Reading the mutations of a nanobody against an MqsR toxin

The target is a type II toxin-antitoxin system MqsR family toxin from Clostridiaceae.

Target sequence: MITGSWIEDPESVEAFLVEMKNRIQDSYENVKIIKRMRSEDKTFNFQVQYGLTHEIICKELLKLDISNYCYTDNDYDSKRGGVVWIFGQTLIYPGIYSYPEVYIKLKLNSKVICLSFHEKEYPLEYPYN

Starting nanobody, numbered sequentially along the chain: QVQLVESGGGLVQPGGSLRLSCAASGSPVSRYTMGWYRQAPGEQRESVASMSIKGIIDYADSVKGRFTISRDNAKNTVALQMNSLKPEDTAVYYCHALRRRRSSLDEYWGQGTQVTVSS

Predicted complex (target, then binder):
Amino acid sequence: MITGSWIEDPESVEAFLVEMKNRIQDSYENVKIIKRMRSEDKTFNFQVQYGLTHEIICKELLKLDISNYCYTDNDYDSKRGGVVWIFGQTLIYPGIYSYPEVYIKLKLNSKVICLSFHEKEYPLEYPYN
Amino acid sequence: QVQLVESGGGLVQPGGSLRLSCAASGSPVSRYTMGWYRQAPGEQRESVASMSIKGIIDYADSVKGRFTISRDNAKNTVALQMNSLKPEDTAVYYCHALRRRRSSLDEYWGQGTQVTVSS
């Protein structure tokens, strides 16, 4: 997909982060990690590989700020449409020593929808870093 | 260019305490994920504690409840308070700074300070 994604202005990215963190701080149960078929579920495989619990993922999302923002895109997997927000995170956690760069895809409604949380498959760019 | 210098290591009996300090220069510690790692002879270096830019702290299970990481932005230092020390805590302790830049990962290490816990 060579078109469709864009860079949101800093104020919009900050507003997203505030809303996301408010939901997470209210309860970790407000984070829904989307499941796929096991052999195709990169997020599940990444969680198993690194021992990432739901709590750990929630804490990692709370660490995000504008410097982690990559881009915004349309939600091509949803007939309802909407936008997804892509962030990158260098995973720094005791017991993990390879510093994997994590591709994080999020959608926000009443909950925080985590569509992806797995090692990047291509270089990520950070426009506000 | 960030430089990290550890201090406060030494010899202590089991059950004792030590406080490690990491003095940073060249950039504010508040811009980095700061951490402490340790390496015992013949072992791989392992993460002990980390503090994100937002102040979120993670500890290795083996040190939870005994070690406390803290940051002093005014002095540009990071500390590791180590209580209830055990022989298995014996290692060289390293200060660590990590920052995601636009398209690179900046990583800095101190020279290390020896902590020896021996009866």

Every structure and binding outcome here is computed, and nothing has been measured.

What happens if we make Arg102Ser in the nanobody's CDR3? The variant is predicted to bind worse. A long, positive side chain becomes short and neutral, but neither version can be placed reliably on the target, so contacts cannot tell us why.

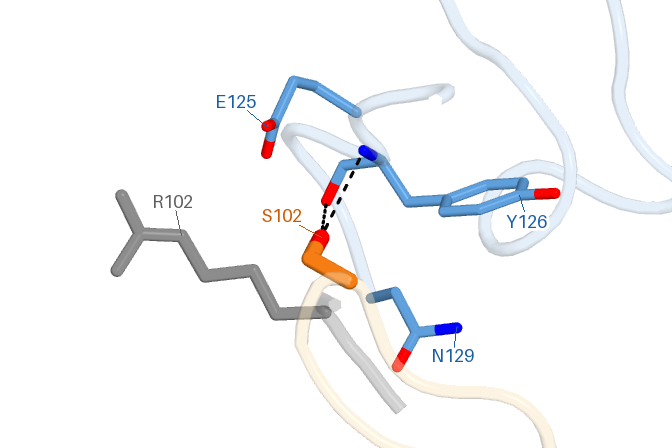
Arg102Ser with target Glu125, Tyr126 and Asn129, showing the old side chain in gray, the new in orange and target residues in blue. These views use one predicted model apiece and draw its polar contacts as dashes; the text follows the consensus of the predictions, so the two can differ.

How about Ser52Tyr, which puts an aromatic ring in CDR2? Computed binding goes down. There is still no dependable binding mode to interpret.

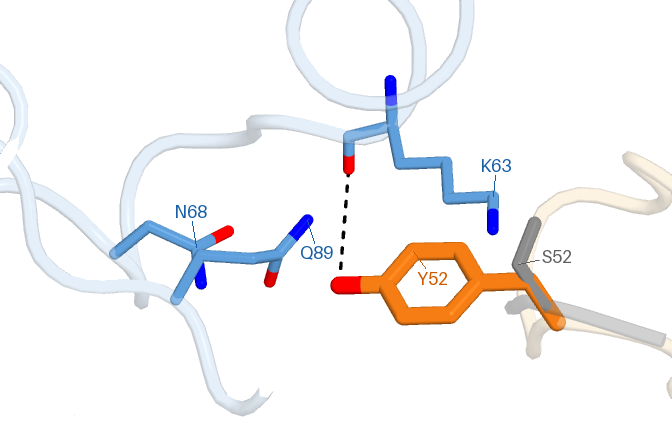
Ser52Tyr with target Lys63, Asn68 and Gln89.

And if Ile56Gly removes a CDR2 side chain? The predicted effect is negative. Glycine gives up hydrophobic surface and loosens the backbone, though with the placement uncertain, either explanation is a guess.

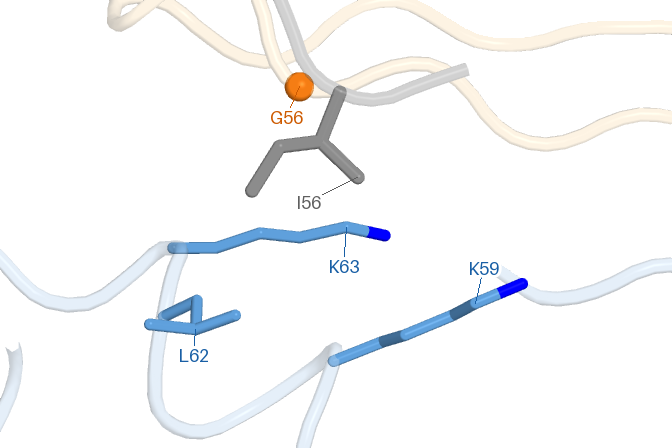
Ile56Gly with target Lys59, Leu62 and Lys63.

What comes of removing two charges, through Asp58Ser in CDR2 and Arg100Thr in CDR3? The pair is predicted to impair binding. We have no trustworthy contacts and cannot separate the two mutations.

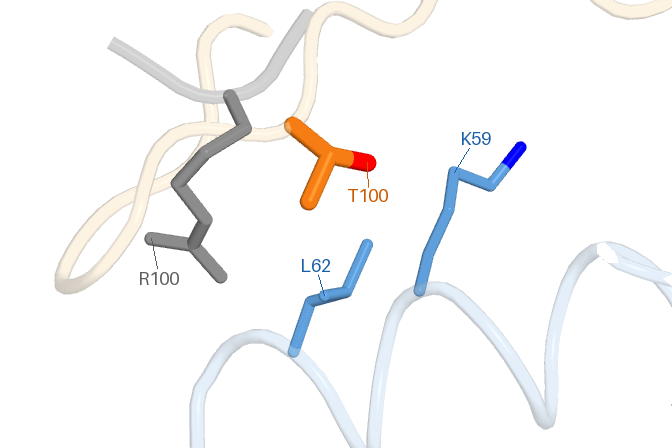
Arg100Thr with target Lys59 and Leu62, the old binder overlaid on the new pose.

How do Leu98Asn and Arg101Ile fare together in CDR3? This variant is predicted to bind worse. One position turns polar and the other hydrophobic, but the complex remains too uncertain to suggest a cause.

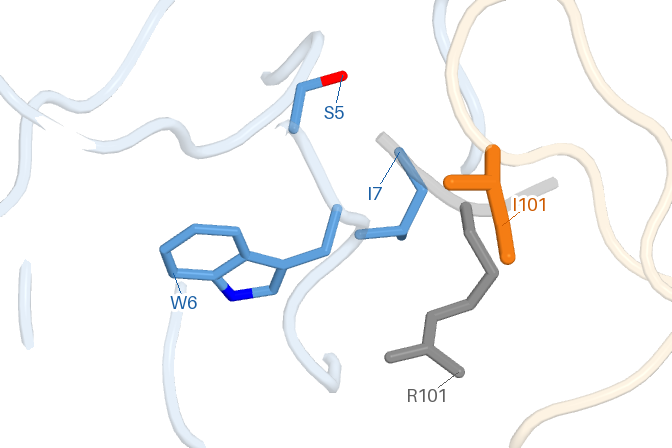
Arg101Ile with target Ser5, Trp6 and Ile7, the old binder overlaid on the new pose.

What if Glu107Leu trades a CDR3 acid for a hydrophobic residue? Computed binding falls, again without a credible pose to explain it. The starting sequence remains the working design.

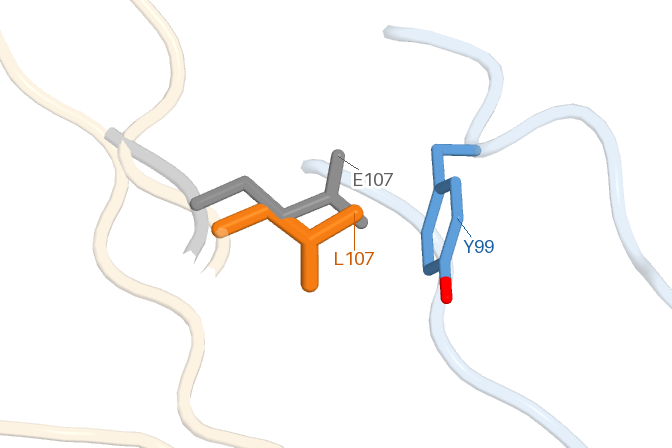
Glu107Leu with target Tyr99.

What does Ser50Asp do in CDR2? It is predicted to improve binding, and it enters the working design. The nanobody now takes a definite position, with Asp50 against target Ile92. A carboxylate is an unlikely partner for a hydrophobic side chain, so this contact does not readily explain the gain.

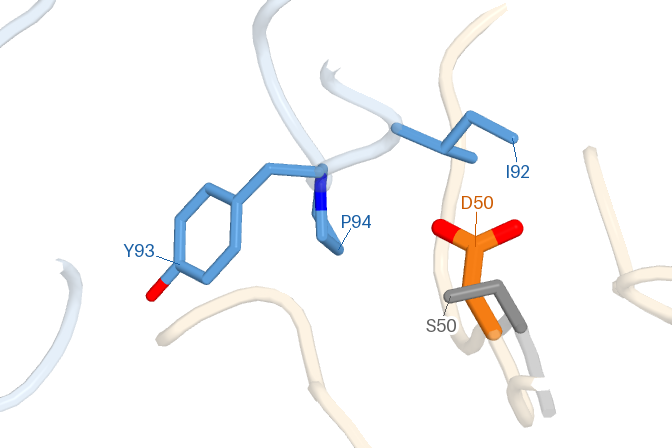
Ser50Asp with target Ile92, Tyr93 and Pro94.

How does Asp50Met compare at the same position? Computed binding is about unchanged, and Asp50 stays. Methionine keeps the contact with target Ile92 and also reaches Tyr93 and Pro94, while binder Ser47 gains a hydrogen bond to the backbone of target Gly95. The negative charge therefore seems dispensable, and added contacts need not bring a benefit.

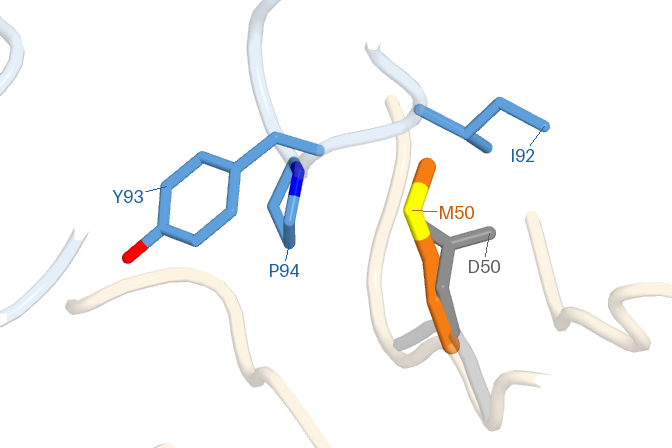
Asp50Met with target Ile92, Tyr93 and Pro94.

What follows from pairing Asp50Gly with Leu98Met? The predicted effect is strongly negative. In the working design, both binder residues touch target Ile92, and Leu98 also meets target Tyr99; the variant has no reliable pose. Disturbing the cover over this hydrophobic patch may be the cause, but either mutation could be responsible.

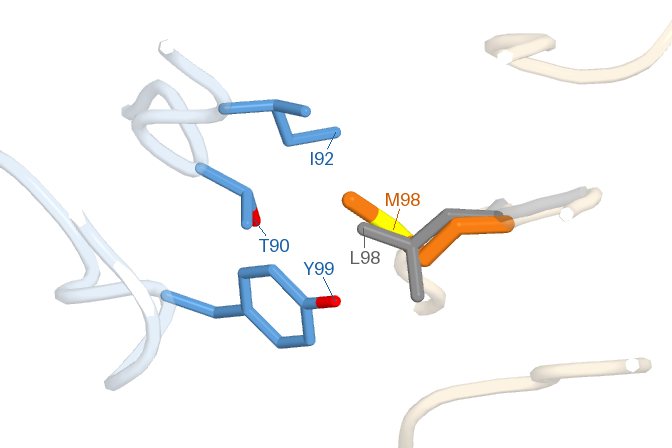
Leu98Met with target Thr90, Ile92 and Tyr99, the variant overlaid on the earlier pose.

What if Lys54Ala in CDR2 is combined with Arg102Ser? Computed binding rises sharply, and both mutations are carried forward. Binder Lys54 lies against target Lys63 and Asp65, close to the like charge of target Lys21. Alanine keeps the Lys63 contact and presumably relieves the repulsion.

In CDR3, Arg102 only grazes target Tyr126, Pro127 and Asn129, whereas Ser102 sits against target Glu125 and hydrogen bonds to it and to the Tyr126 backbone. Binder Arg100 also settles against that tyrosine. Neither mutation can take sole credit. Recall that Arg102Ser alone is unfavorable in the starting sequence, so any benefit from it probably depends on its surroundings.

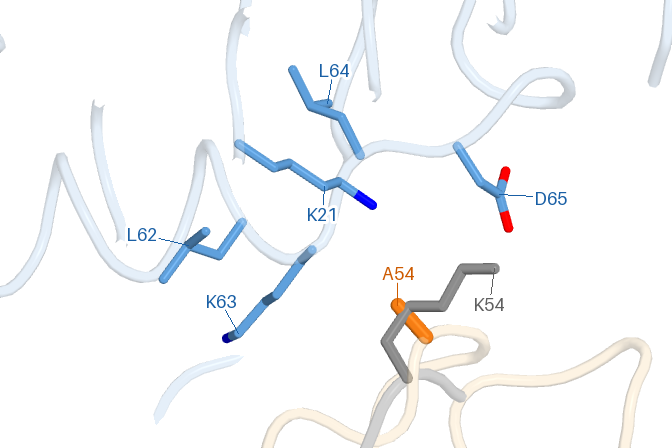
Lys54Ala with target Lys21, Lys63 and Asp65.

Next door in CDR2, what does Ile53Thr bring? The variant is predicted to bind better and becomes the working design. Isoleucine merely brushes target Asp65 and Ser67, while threonine donates a hydrogen bond to Asp65. A similarly branched residue bearing a hydroxyl appears better suited to this polar spot.

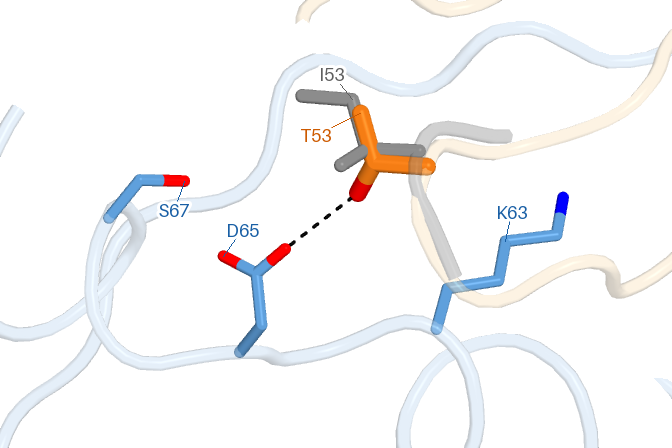
Ile53Thr with target Lys63, Asp65 and Ser67.

How does CDR2 respond to Asp50Phe plus Asp58Ile? Computed binding drops steeply. Phe50 extends from target Ile92 to Tyr93 and Pro94, and Ile58 touches the latter two as Asp58 does. However, the salt bridges from Asp58 to target Lys59 and Lys63 disappear. Binder Ile56 also loses its packing against target Lys59, as does binder Ser47 against target Pro94 and Tyr97.

Losing the salt bridges plausibly costs more than is gained by removing an acid near target Glu60, although the bulk of Phe50 may contribute too.

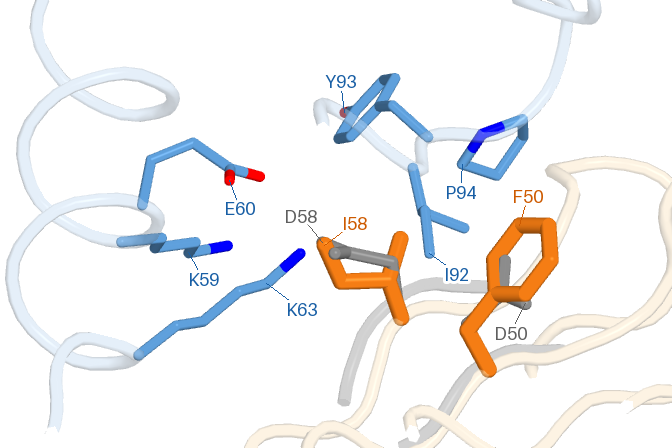
Asp58Ile and Asp50Phe with target Lys59, Glu60, Lys63, Ile92, Tyr93 and Pro94.

What would you expect from Leu105Glu in CDR3? It is predicted to impair binding severely. Leucine rests against target Tyr99, and with glutamate the nanobody can no longer be placed with confidence. A charged group is probably a poor substitute for hydrocarbon beside this ring.

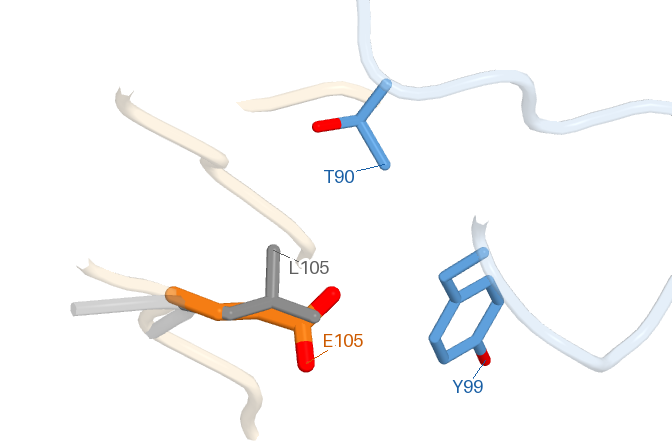
Leu105Glu with target Thr90 and Tyr99, the variant overlaid on the earlier pose.

Back in CDR2, what about Ala54Leu? The variant is predicted to bind far worse. Alanine fits against target Lys63, while leucine leaves the complex unresolved. Size alone seems an incomplete explanation, since the longer lysine allows a pose; perhaps a branched, greasy side chain adapts less well to these charged surroundings.

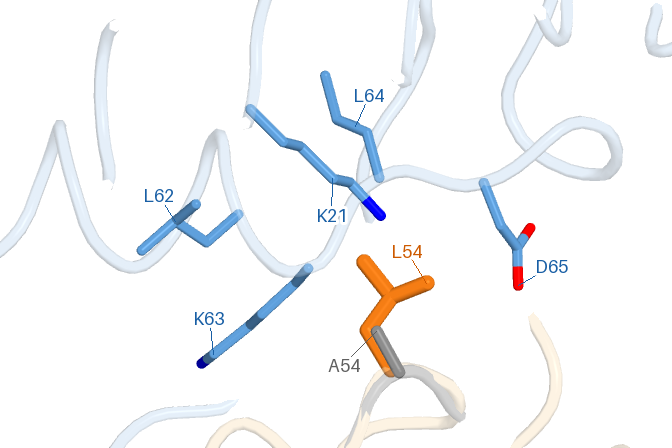
Ala54Leu with target Lys21, Lys63 and Asp65, the variant overlaid on the earlier pose.

Where does Leu98Tyr take us? The predicted effect is large and negative. Leucine contacts both target Ile92 and Tyr99, and tyrosine yields no dependable arrangement. The site may be too snug for a rigid ring with a polar tip.

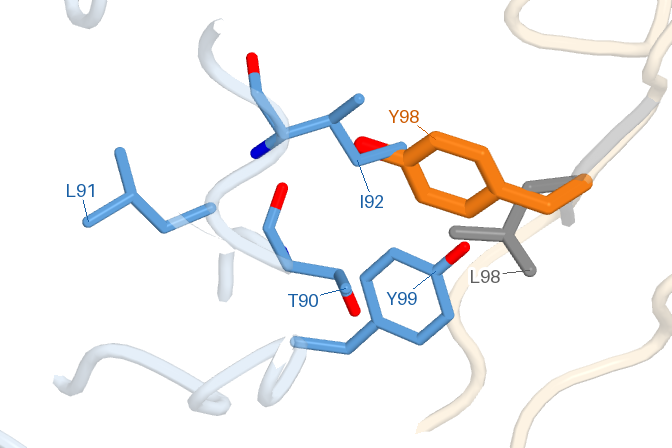
Leu98Tyr with target Thr90, Ile92 and Tyr99, the variant overlaid on the earlier pose.

And Thr53Phe together with Leu98Arg? Computed binding goes down a long way, and the pose becomes uncertain. Phenylalanine cannot supply threonine's hydrogen bond to target Asp65, and arginine brings charge to where leucine meets target Ile92 and Tyr99. Either could account for the loss.

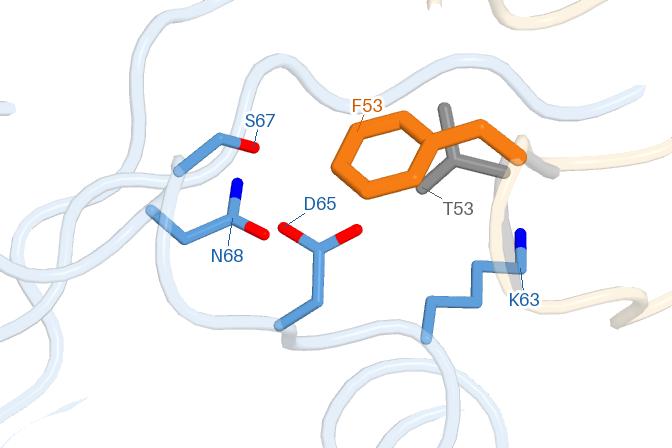
Thr53Phe with target Asp65, Ser67 and Asn68, the variant overlaid on the earlier pose.

What happens with Thr53Tyr and Arg101Phe? The pair is predicted to bind worse. Tyr53 leans on target Asp65 but hydrogen bonds to target Asn68 instead. Binder position 101 stays peripheral, with arginine skimming target Tyr126 and Asn129, and phenylalanine only the latter.

Elsewhere, binder Asp50 leaves target Ile92, binder Arg100 leaves target Tyr126, and a backbone hydrogen bond to target Asn129 passes from binder Arg100 to Ser102. The two mutations together seem to shift the interface unfavorably.

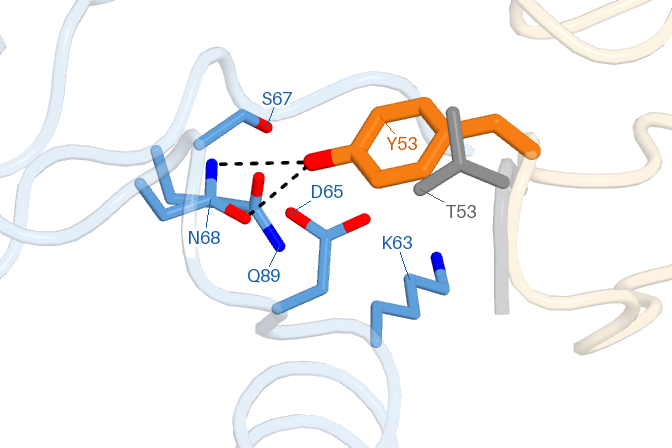
Thr53Tyr with target Asp65, Ser67 and Asn68.

What does Glu107Ile do in CDR3? Computed binding holds roughly level, so the working design keeps Glu107. Isoleucine still touches target Tyr99 but gives up the hydrogen bond to it. Binder His96 and Leu98 gain packing against target Tyr99 and Thr90, respectively, while binder Ser47 and Asp58 lose it against target Pro94, and binder Ile56 against target Lys59. These changes may simply cancel.

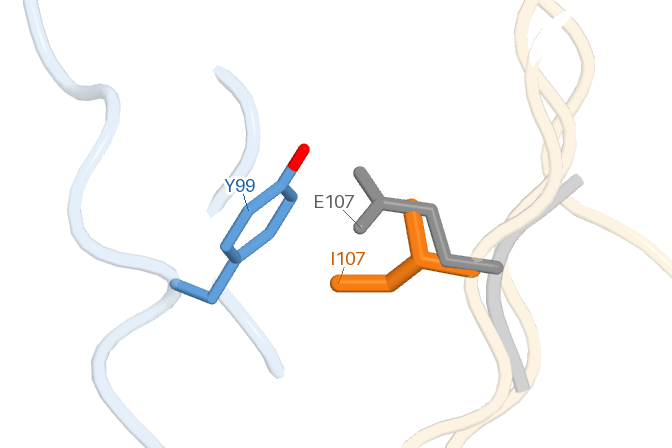
Glu107Ile with target Tyr99.

The best design overall carries Ser50Asp, Ile53Thr, Lys54Ala and Arg102Ser. It is predicted to bind far better than the start, and its interface is modelled with moderate confidence.

Final sequence: QVQLVESGGGLVQPGGSLRLSCAASGSPVSRYTMGWYRQAPGEQRESVADMSTAGIIDYADSVKGRFTISRDNAKNTVALQMNSLKPEDTAVYYCHALRRRSSSLDEYWGQGTQVTVSS

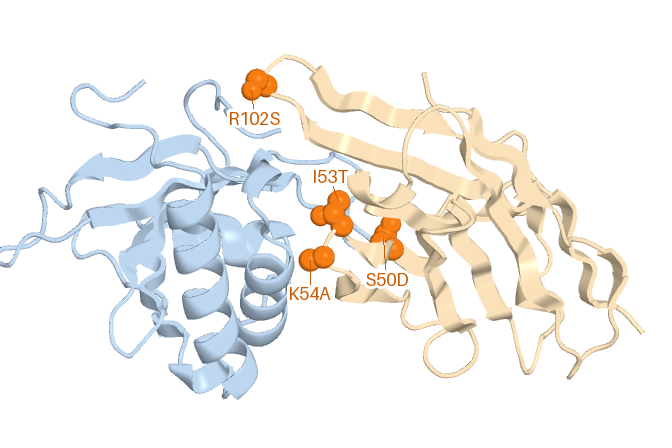
The final complex, with the target in pale blue, the binder in pale orange and side chains that differ from the start as orange spheres.

What, then, does this target want from a binder? Around target Ile92 and Tyr99, the predictions favor leucines at binder positions 98 and 105, with His96 and the replaceable Glu107 hydrogen bonding to that tyrosine. Binder position 50 accepts aspartate or methionine against target Ile92, and framework residues Tyr37 and Ser47 meet target Tyr97.

Along target Lys59, Lys63 and Asp65, the predictions favor a CDR2 with an acid at 58, hydrophobic Ile56, a small hydrogen bond donor at 53 and a small neutral residue at 54. In CDR3, Arg100 forms a salt bridge with target Glu101, and Ser102 offers a hydroxyl to target Glu125. The preferences at 54, 58, 100 and 102 rest partly or wholly on paired mutations and are less certain.

The predictions argue against tyrosine at binder position 98, an acid at 105 and leucine at 54. More tentatively, they disfavor aromatic rings at 53 and giving up the salt bridges of Asp58.